Interviewer: The target is the chemotaxis protein CheW from Gluconobacter wancherniae: MEKVLIFTVGSQTYALDAACISEIRGKIQPTPLPGSPKEILGIINIRGKIFPVIDLGVRLSSDVVGEKKVIIIVESKEKSIGILVDNVSDIEDSSKFTLQNLPSTTPKNIQNLVTAIMSEGDRMIFFLEAEKIISEIAAV

The starting nanobody, numbered sequentially, is: EVQLVESGGGLVQAGGSLRLSCAASGSSLNFLIMGWYRQAPGKQRVVVASIFSDGIIIYSNSVKGRFTISRDNAKNTVYLQMNSLKPEDTAVYYCWLLMEGDKDYWGQGTQVTVSS

Predicted structure:
Amino acid sequence: MEKVLIFTVGSQTYALDAACISEIRGKIQPTPLPGSPKEILGIINIRGKIFPVIDLGVRLSSDVVGEKKVIIIVESKEKSIGILVDNVSDIEDSSKFTLQNLPSTTPKNIQNLVTAIMSEGDRMIFFLEAEKIISEIAAV
Amino acid sequence: EVQLVESGGGLVQAGGSLRLSCAASGSSLNFLIMGWYRQAPGKQRVVVASIFSDGIIIYSNSVKGRFTISRDNAKNTVYLQMNSLKPEDTAVYYCWLLMEGDKDYWGQGTQVTVSS
Repeated sequence: MEKVLIFTVGSQTYALDAACISEIRGKIQPTPLPGSPKEILGIINIRGKIFPVIDLGVRLSSDVVGEKKVIIIVESKEKSIGILVDNVSDIEDSSKFTLQNLPSTTPKNIQNLVTAIMSEGDRMIFFLEAEKIISEIAAV
Repeated sequence: EVQLVESGGGLVQAGGSLRLSCAASGSSLNFLIMGWYRQAPGKQRVVVASIFSDGIIIYSNSVKGRFTISRDNAKNTVYLQMNSLKPEDTAVYYCWLLMEGDKDYWGQGTQVTVSS
């Protein structure tokens, strides 16, 4: 992992490995799948390819409802999903951050998707693994 | 023209199992999503399980851990293995197949009845 995409959901800042990102685009309205889990907004069609869309704020139980303006298309092991987030900031070198373990007080729903804290001075960024997000959808 | 053949429904006691299948026939079939919906009396038709061509699977919360969806792309067939069935699983089950160009196909439905 050499570069990370920095983005926000509610009041918290997150990062993804930029190598897992195939596209970043403005929100388009998903087609609902009635009866699906509440964090699954539905499906979107981008140039003939169909992606399920996850509302990351709902999945992470964000305390602040954000603007939900951006969809990040992530891919791991030839599977792809859309992740709805509030805003995307920048791509930064991962080497500028120090990795730290999650505090023991971290909520369980965050621990299931977040594998590390990336810190630089006063900045604290939760690192999400795309594979964990994708595998949670594919879970039996 | 696409033709769908559903099978596997019926009457089963609570705790039992059933396996549904839905086979599509026709030429040039490439389904982006294959799935199962169900409709209980007086309720809307809702998704039970869907499987994407890249292998992503979405289950409704009510069936997760009990039902398993799978697809055989060579046979254009989708399966639903239903274990630990409950009376609340009683419904008409429909296969739903989505092709590119917003072309979708619905099975005629198969009744699943789970007695207590």

Designer: All structures and changes in binding here are computed, not measured.

Interviewer: Binder Leu32 rests on target Ile50, Gly55 grazes target Lys79, and Ile58 meets target Ile40. Is Leu32Trp/Gly55Glu/Ile58Val a predicted improvement?

Designer: No, a large step backward, with no reliable placement. Tryptophan may crowd Ile50, but any swap could be responsible.

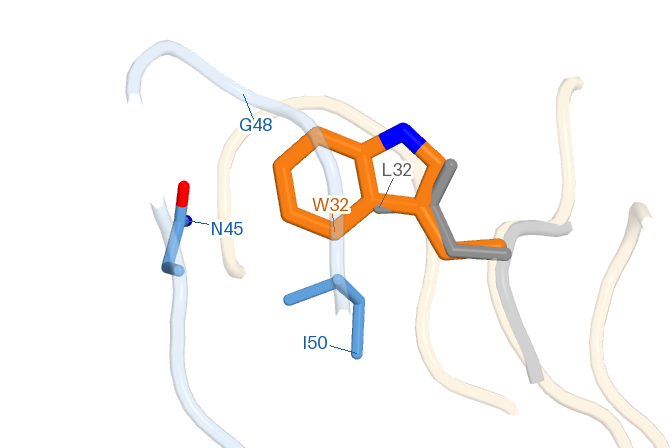
Leu32Trp overlaid on the parent's pose near target Asn45, Gly48 and Ile50, with the old side chain gray, the new orange and the target blue. Here and below, any dashes link polar atoms that lie close in one sampled model; a bond that most other predictions lack is treated as absent in the text.

Interviewer: Binder Gly55 and Ile56 border target Lys79, Ile56 also touches target Pro52, and Ile57 skims target Ile137 and Ala138. Weaker or stronger with Gly55Asp/Ile56Asn/Ile57Val?

Designer: Predicted much weaker, without a credible pose. Polar replacements may spoil the nonpolar cover over Pro52.

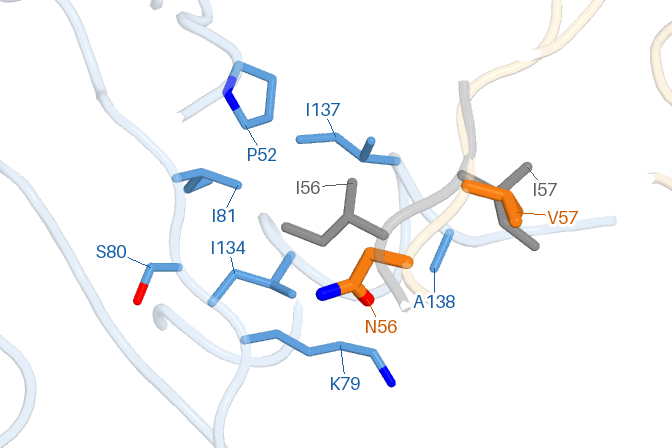
Ile56Asn/Ile57Val overlaid on the parent's pose near target Pro52, Lys79 and Ile137.

Interviewer: Binder Asp54 hydrogen-bonds to target Ser80's backbone, Tyr59 brushes target Pro37 and Ala139, and Leu98 grazes target Ile43. Does Asp54Trp/Tyr59Asp/Leu98Phe leave binding intact?

Designer: No, it severely impairs predicted binding. The placement is too uncertain to explain why, though two larger side chains may not fit.

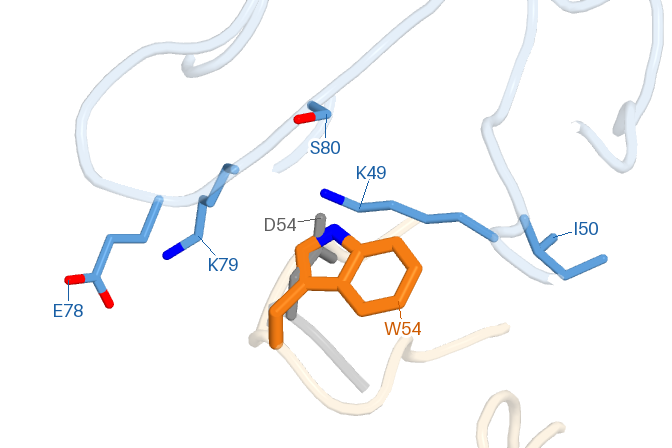
Asp54Trp overlaid on the parent's pose near target Lys49 and Ser80.

Interviewer: Binder Ile33 lies against target Ile43 and Ile50, while Ile57 only skims the surface. Worse or better with Ile33Phe/Ile57Trp?

Designer: Far worse in the prediction, with no settled pose. Aromatic rings perhaps need more room than these sites offer.

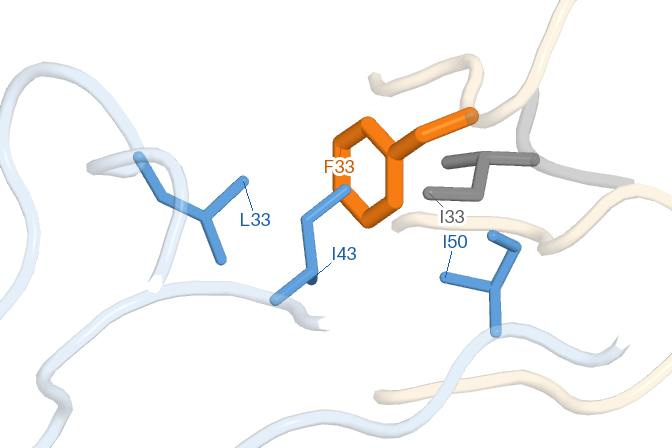
Ile33Phe beside target Leu33, Ile43 and Ile50.

Interviewer: Binder Leu32 covers target Ile50, and Ile56 covers target Pro52 and Lys79. Is Leu32Gly/Ile56Glu a gain or a loss?

Designer: A large predicted loss, with no dependable pose. Both swaps remove hydrophobic surface, which plausibly outweighs any attraction between glutamate and Lys79.

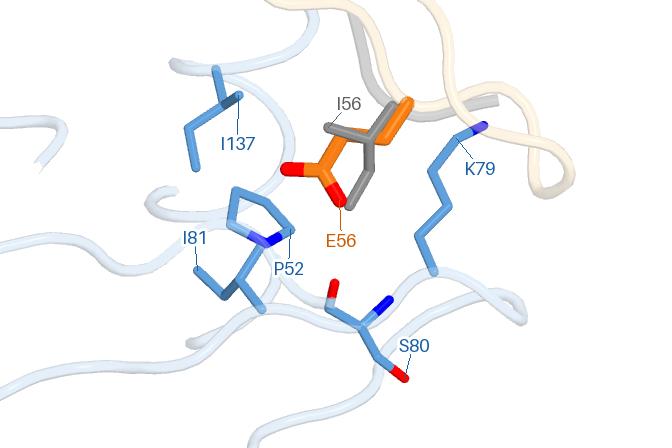
Ile56Glu overlaid on the parent's pose near target Pro52 and Lys79.

Interviewer: Leu32Asn/Asp54Val changes the binder's contact with target Ile50 and its side-chain bond to target Ser80. Is complex formation favored or disfavored?

Designer: Strongly favored, the prediction says, so this becomes the parent. Asn32 still touches Ile50 and hydrogen-bonds to the backbones of target Gly48 and Ile50. Val54 nestles against target Lys49, Phe51 and Ser80, bonding backbone to backbone with Ser80. Binder Ile58 gains target Pro52, while Ile56 leaves target Lys79. An amide satisfying exposed backbone and a compact nonpolar group beside Phe51 could both help.

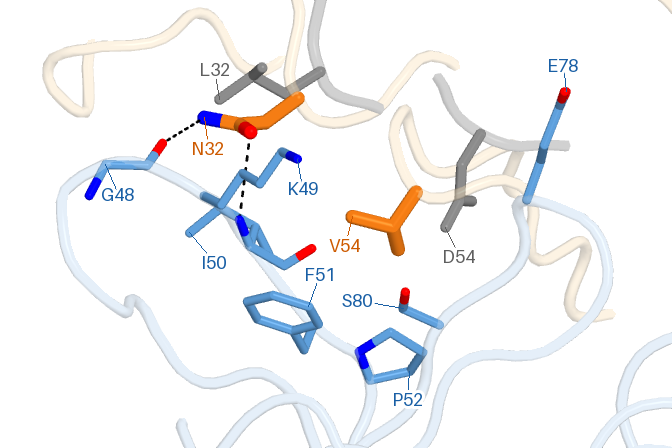
Asp54Val/Leu32Asn beside target Gly48, Ile50, Phe51 and Ser80.

Interviewer: Binder Ile58 now spans target Ile40 and Pro52, and Tyr59 leans on target Val140. Does Ile58Leu/Tyr59Arg improve on the parent?

Designer: No, a predicted step backward. Arg59 keeps Val140, but Leu58 loses Pro52, and binder Asn32 loses its bond to target Ile50. Isoleucine's branching may fit better.

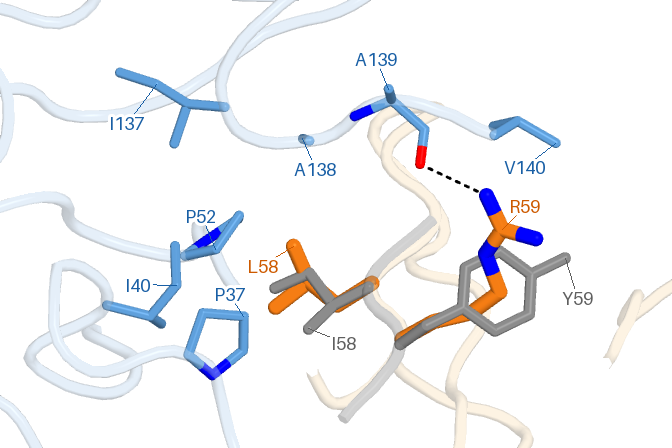
Ile58Leu/Tyr59Arg near target Ile40, Pro52 and Val140.

Interviewer: Binder Phe52 sits on target Ile43, Ile50 and Pro52, and Val54 on target Lys49, Phe51 and Ser80. Weaker or stronger with Phe52Tyr/Val54Leu?

Designer: Predicted weaker. Tyr52 keeps the ring's contacts, but Leu54 loses Ser80, and both of binder Asn32's bonds disappear. New contacts elsewhere, including a backbone bond from binder Ile57 to target Ala139, apparently don't compensate. The longer leucine may shift the loops.

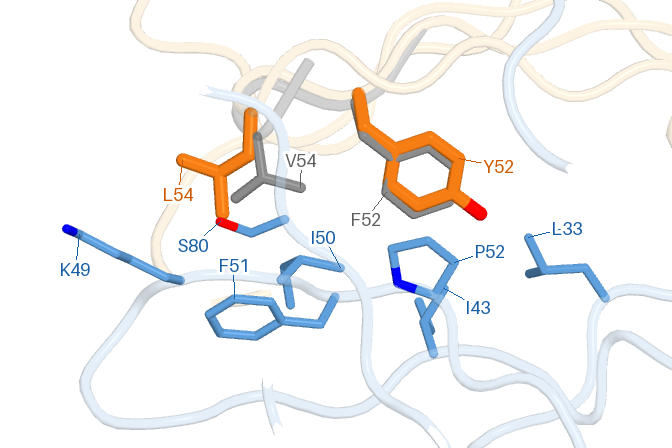
Val54Leu/Phe52Tyr beside target Ile50, Phe51, Pro52 and Ser80.

Interviewer: Phe52Gln/Tyr59Val replaces that same binder ring and the one on target Val140. Does binding survive intact?

Designer: No, it is predicted to suffer badly, with no trustworthy pose. Glutamine is probably a poor cover for the target's hydrophobic patch, though Val59 may contribute.

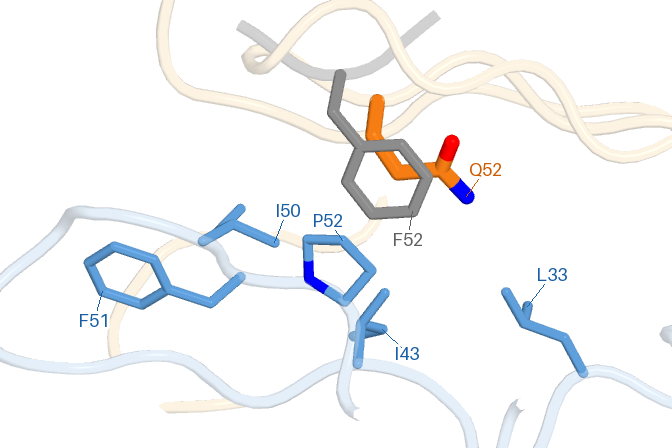
Phe52Gln near target Ile43, Ile50 and Pro52.

Interviewer: Binder Asn32 and Val54 bond to the target backbone, while Met99 has no steady contact. Worse or better with Asn32Leu/Val54Asp/Met99Pro?

Designer: Much worse, as modelled. This is the starting sequence plus Pro99, yet it lacks even the start's defined pose. Beyond undoing the earlier gain, it may distort CDR3 through the proline.

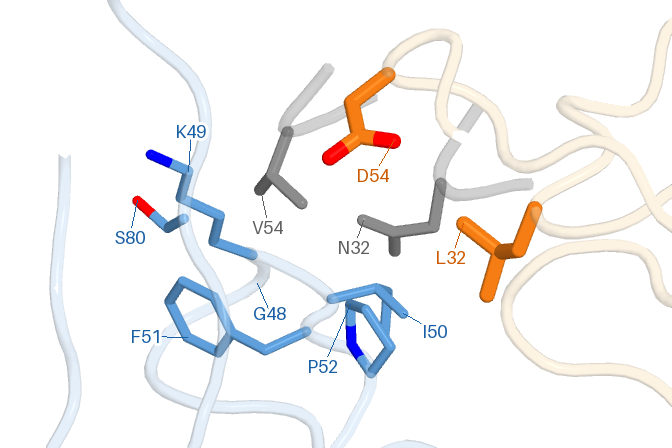
Val54Asp/Asn32Leu near target Gly48, Ile50, Phe51 and Ser80.

Interviewer: Binder Asn32 holds target Gly48 and Ile50, and Val54 touches target Lys49, Phe51 and Ser80. Gain or loss with Asn32His/Val54Thr?

Designer: A large predicted loss. His32 keeps the Gly48 bond and still touches Ile50, but no longer bonds to it. Thr54 adds a bond to Ser80's backbone, yet packs only against Phe51. The extra polar bond seemingly cannot replace the original fit.

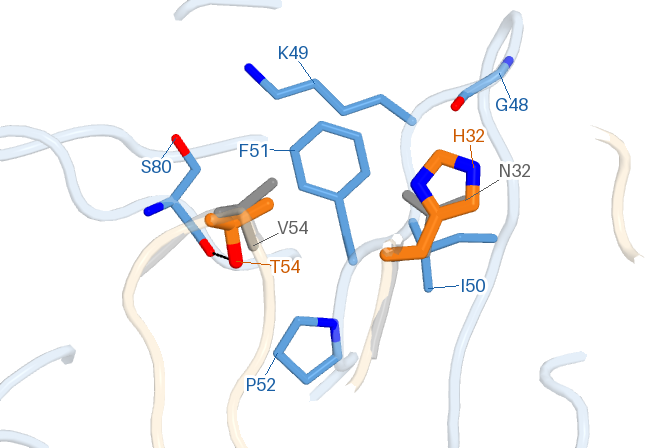
Val54Thr/Asn32His beside target Gly48, Ile50, Phe51 and Ser80.

Interviewer: Binder Val54 adjoins target Phe51, Tyr59 meets target Val140, and Glu100 grazes target Gly48. Does Val54Ile/Tyr59Asn/Glu100Ile favor the complex?

Designer: It is heavily disfavored in the prediction, with no convincing pose. Position 54 may have little spare room, but the other swaps cloud that reading.

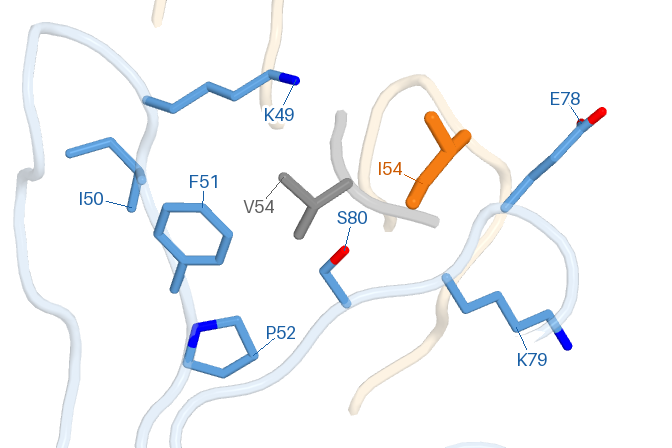
Val54Ile overlaid on the parent's pose near target Lys49, Phe51 and Ser80.

Interviewer: Binder Ile33 contacts target Ile43 and Ile50, Ile57 skims target Ile137, Ala138 and Val140, and Glu100 brushes target Gly48. Is Ile33Val/Ile57Val/Glu100Arg an improvement?

Designer: No, predicted roughly equal, so the parent stays. Val33 loses Ile43, Val57 remains marginal, and Arg100 settles against Gly48. Small losses and gains may cancel.

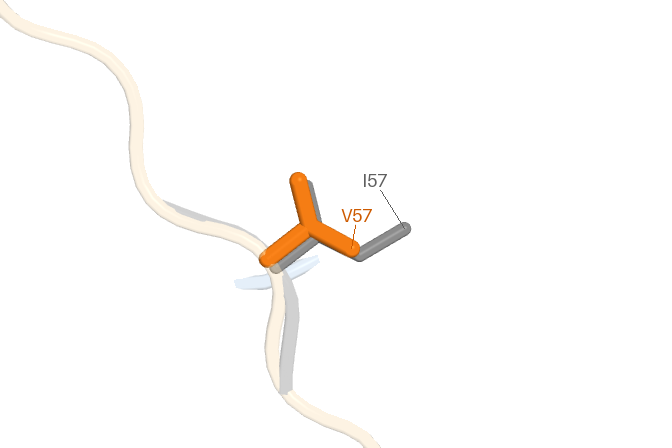
Ile57Val, with no target residue close enough to draw.

Interviewer: Binder Met34, Asp102 and Asp104 make no steady target contact. Weaker or stronger with Met34Val/Asp102Glu/Asp104Glu?

Designer: Predicted stronger, making this the parent. Glu102 hydrogen-bonds to target Asn45, plausibly because it reaches one carbon farther. Val34 and Glu104 still lack steady contacts, though they could help indirectly.

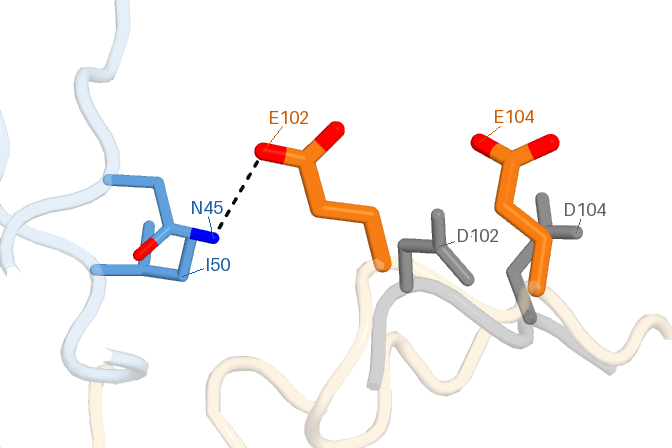
Asp102Glu/Asp104Glu near target Asn45 and Ile50.

Interviewer: Binder Ile58 bridges target Ile40 and Pro52, and Leu98 lightly touches target Ile43 and Ile50. Does Ile58Tyr/Leu98Asp leave binding intact?

Designer: No, predicted binding falls sharply, and the pose becomes unreliable. Tyrosine may be too bulky, and aspartate brings charge beside nonpolar residues.

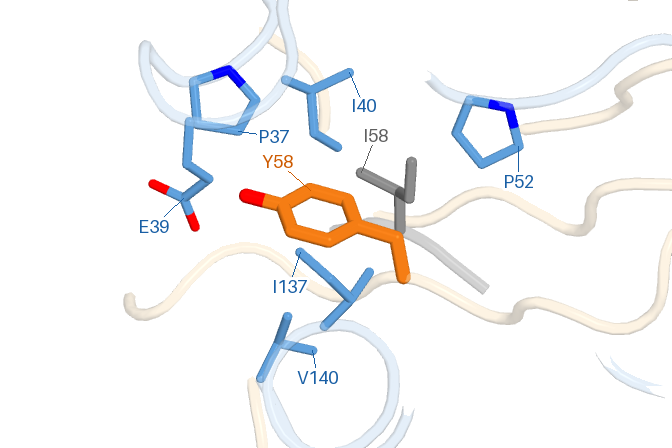
Ile58Tyr near target Ile40 and Pro52.

Interviewer: Which design comes out best?

Designer: The one carrying Leu32Asn/Met34Val/Asp54Val/Asp102Glu/Asp104Glu, predicted far better than the start, with a confidently modelled interface: EVQLVESGGGLVQAGGSLRLSCAASGSSLNFNIVGWYRQAPGKQRVVVASIFSVGIIIYSNSVKGRFTISRDNAKNTVYLQMNSLKPEDTAVYYCWLLMEGEKEYWGQGTQVTVSS

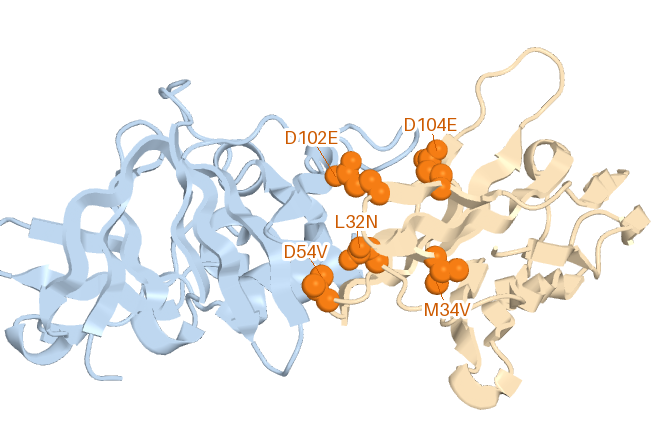
The final complex, target pale blue and binder pale orange, with side chains that differ from the start as orange spheres.

Interviewer: What does this target want from a binder?

Designer: The predictions favor close-fitting nonpolar side chains edged by hydrogen bonds. Binder Ile33 and Phe52 cover target Ile43 and Ile50, while binder Ile56 and Ile58 surround target Pro52, with Ile58 reaching target Ile40. Compact binder Val54 fits beside target Phe51 and Ser80. On the polar side, binder Asn32 bonds to the backbone of target Gly48 and Ile50, and binder Glu102 reaches target Asn45.

The binder's framework, never varied, also takes part: Val46, Val47 and Asn61 line the target loop from Leu33 to Pro37, and Lys64 meets target Ala139 and Val140.

The predictions discourage extra bulk at binder positions 33, 54 and 58, polar replacements at 52 and 56, and proline at 99. Since the swaps come in groups, these single-position preferences remain inferences.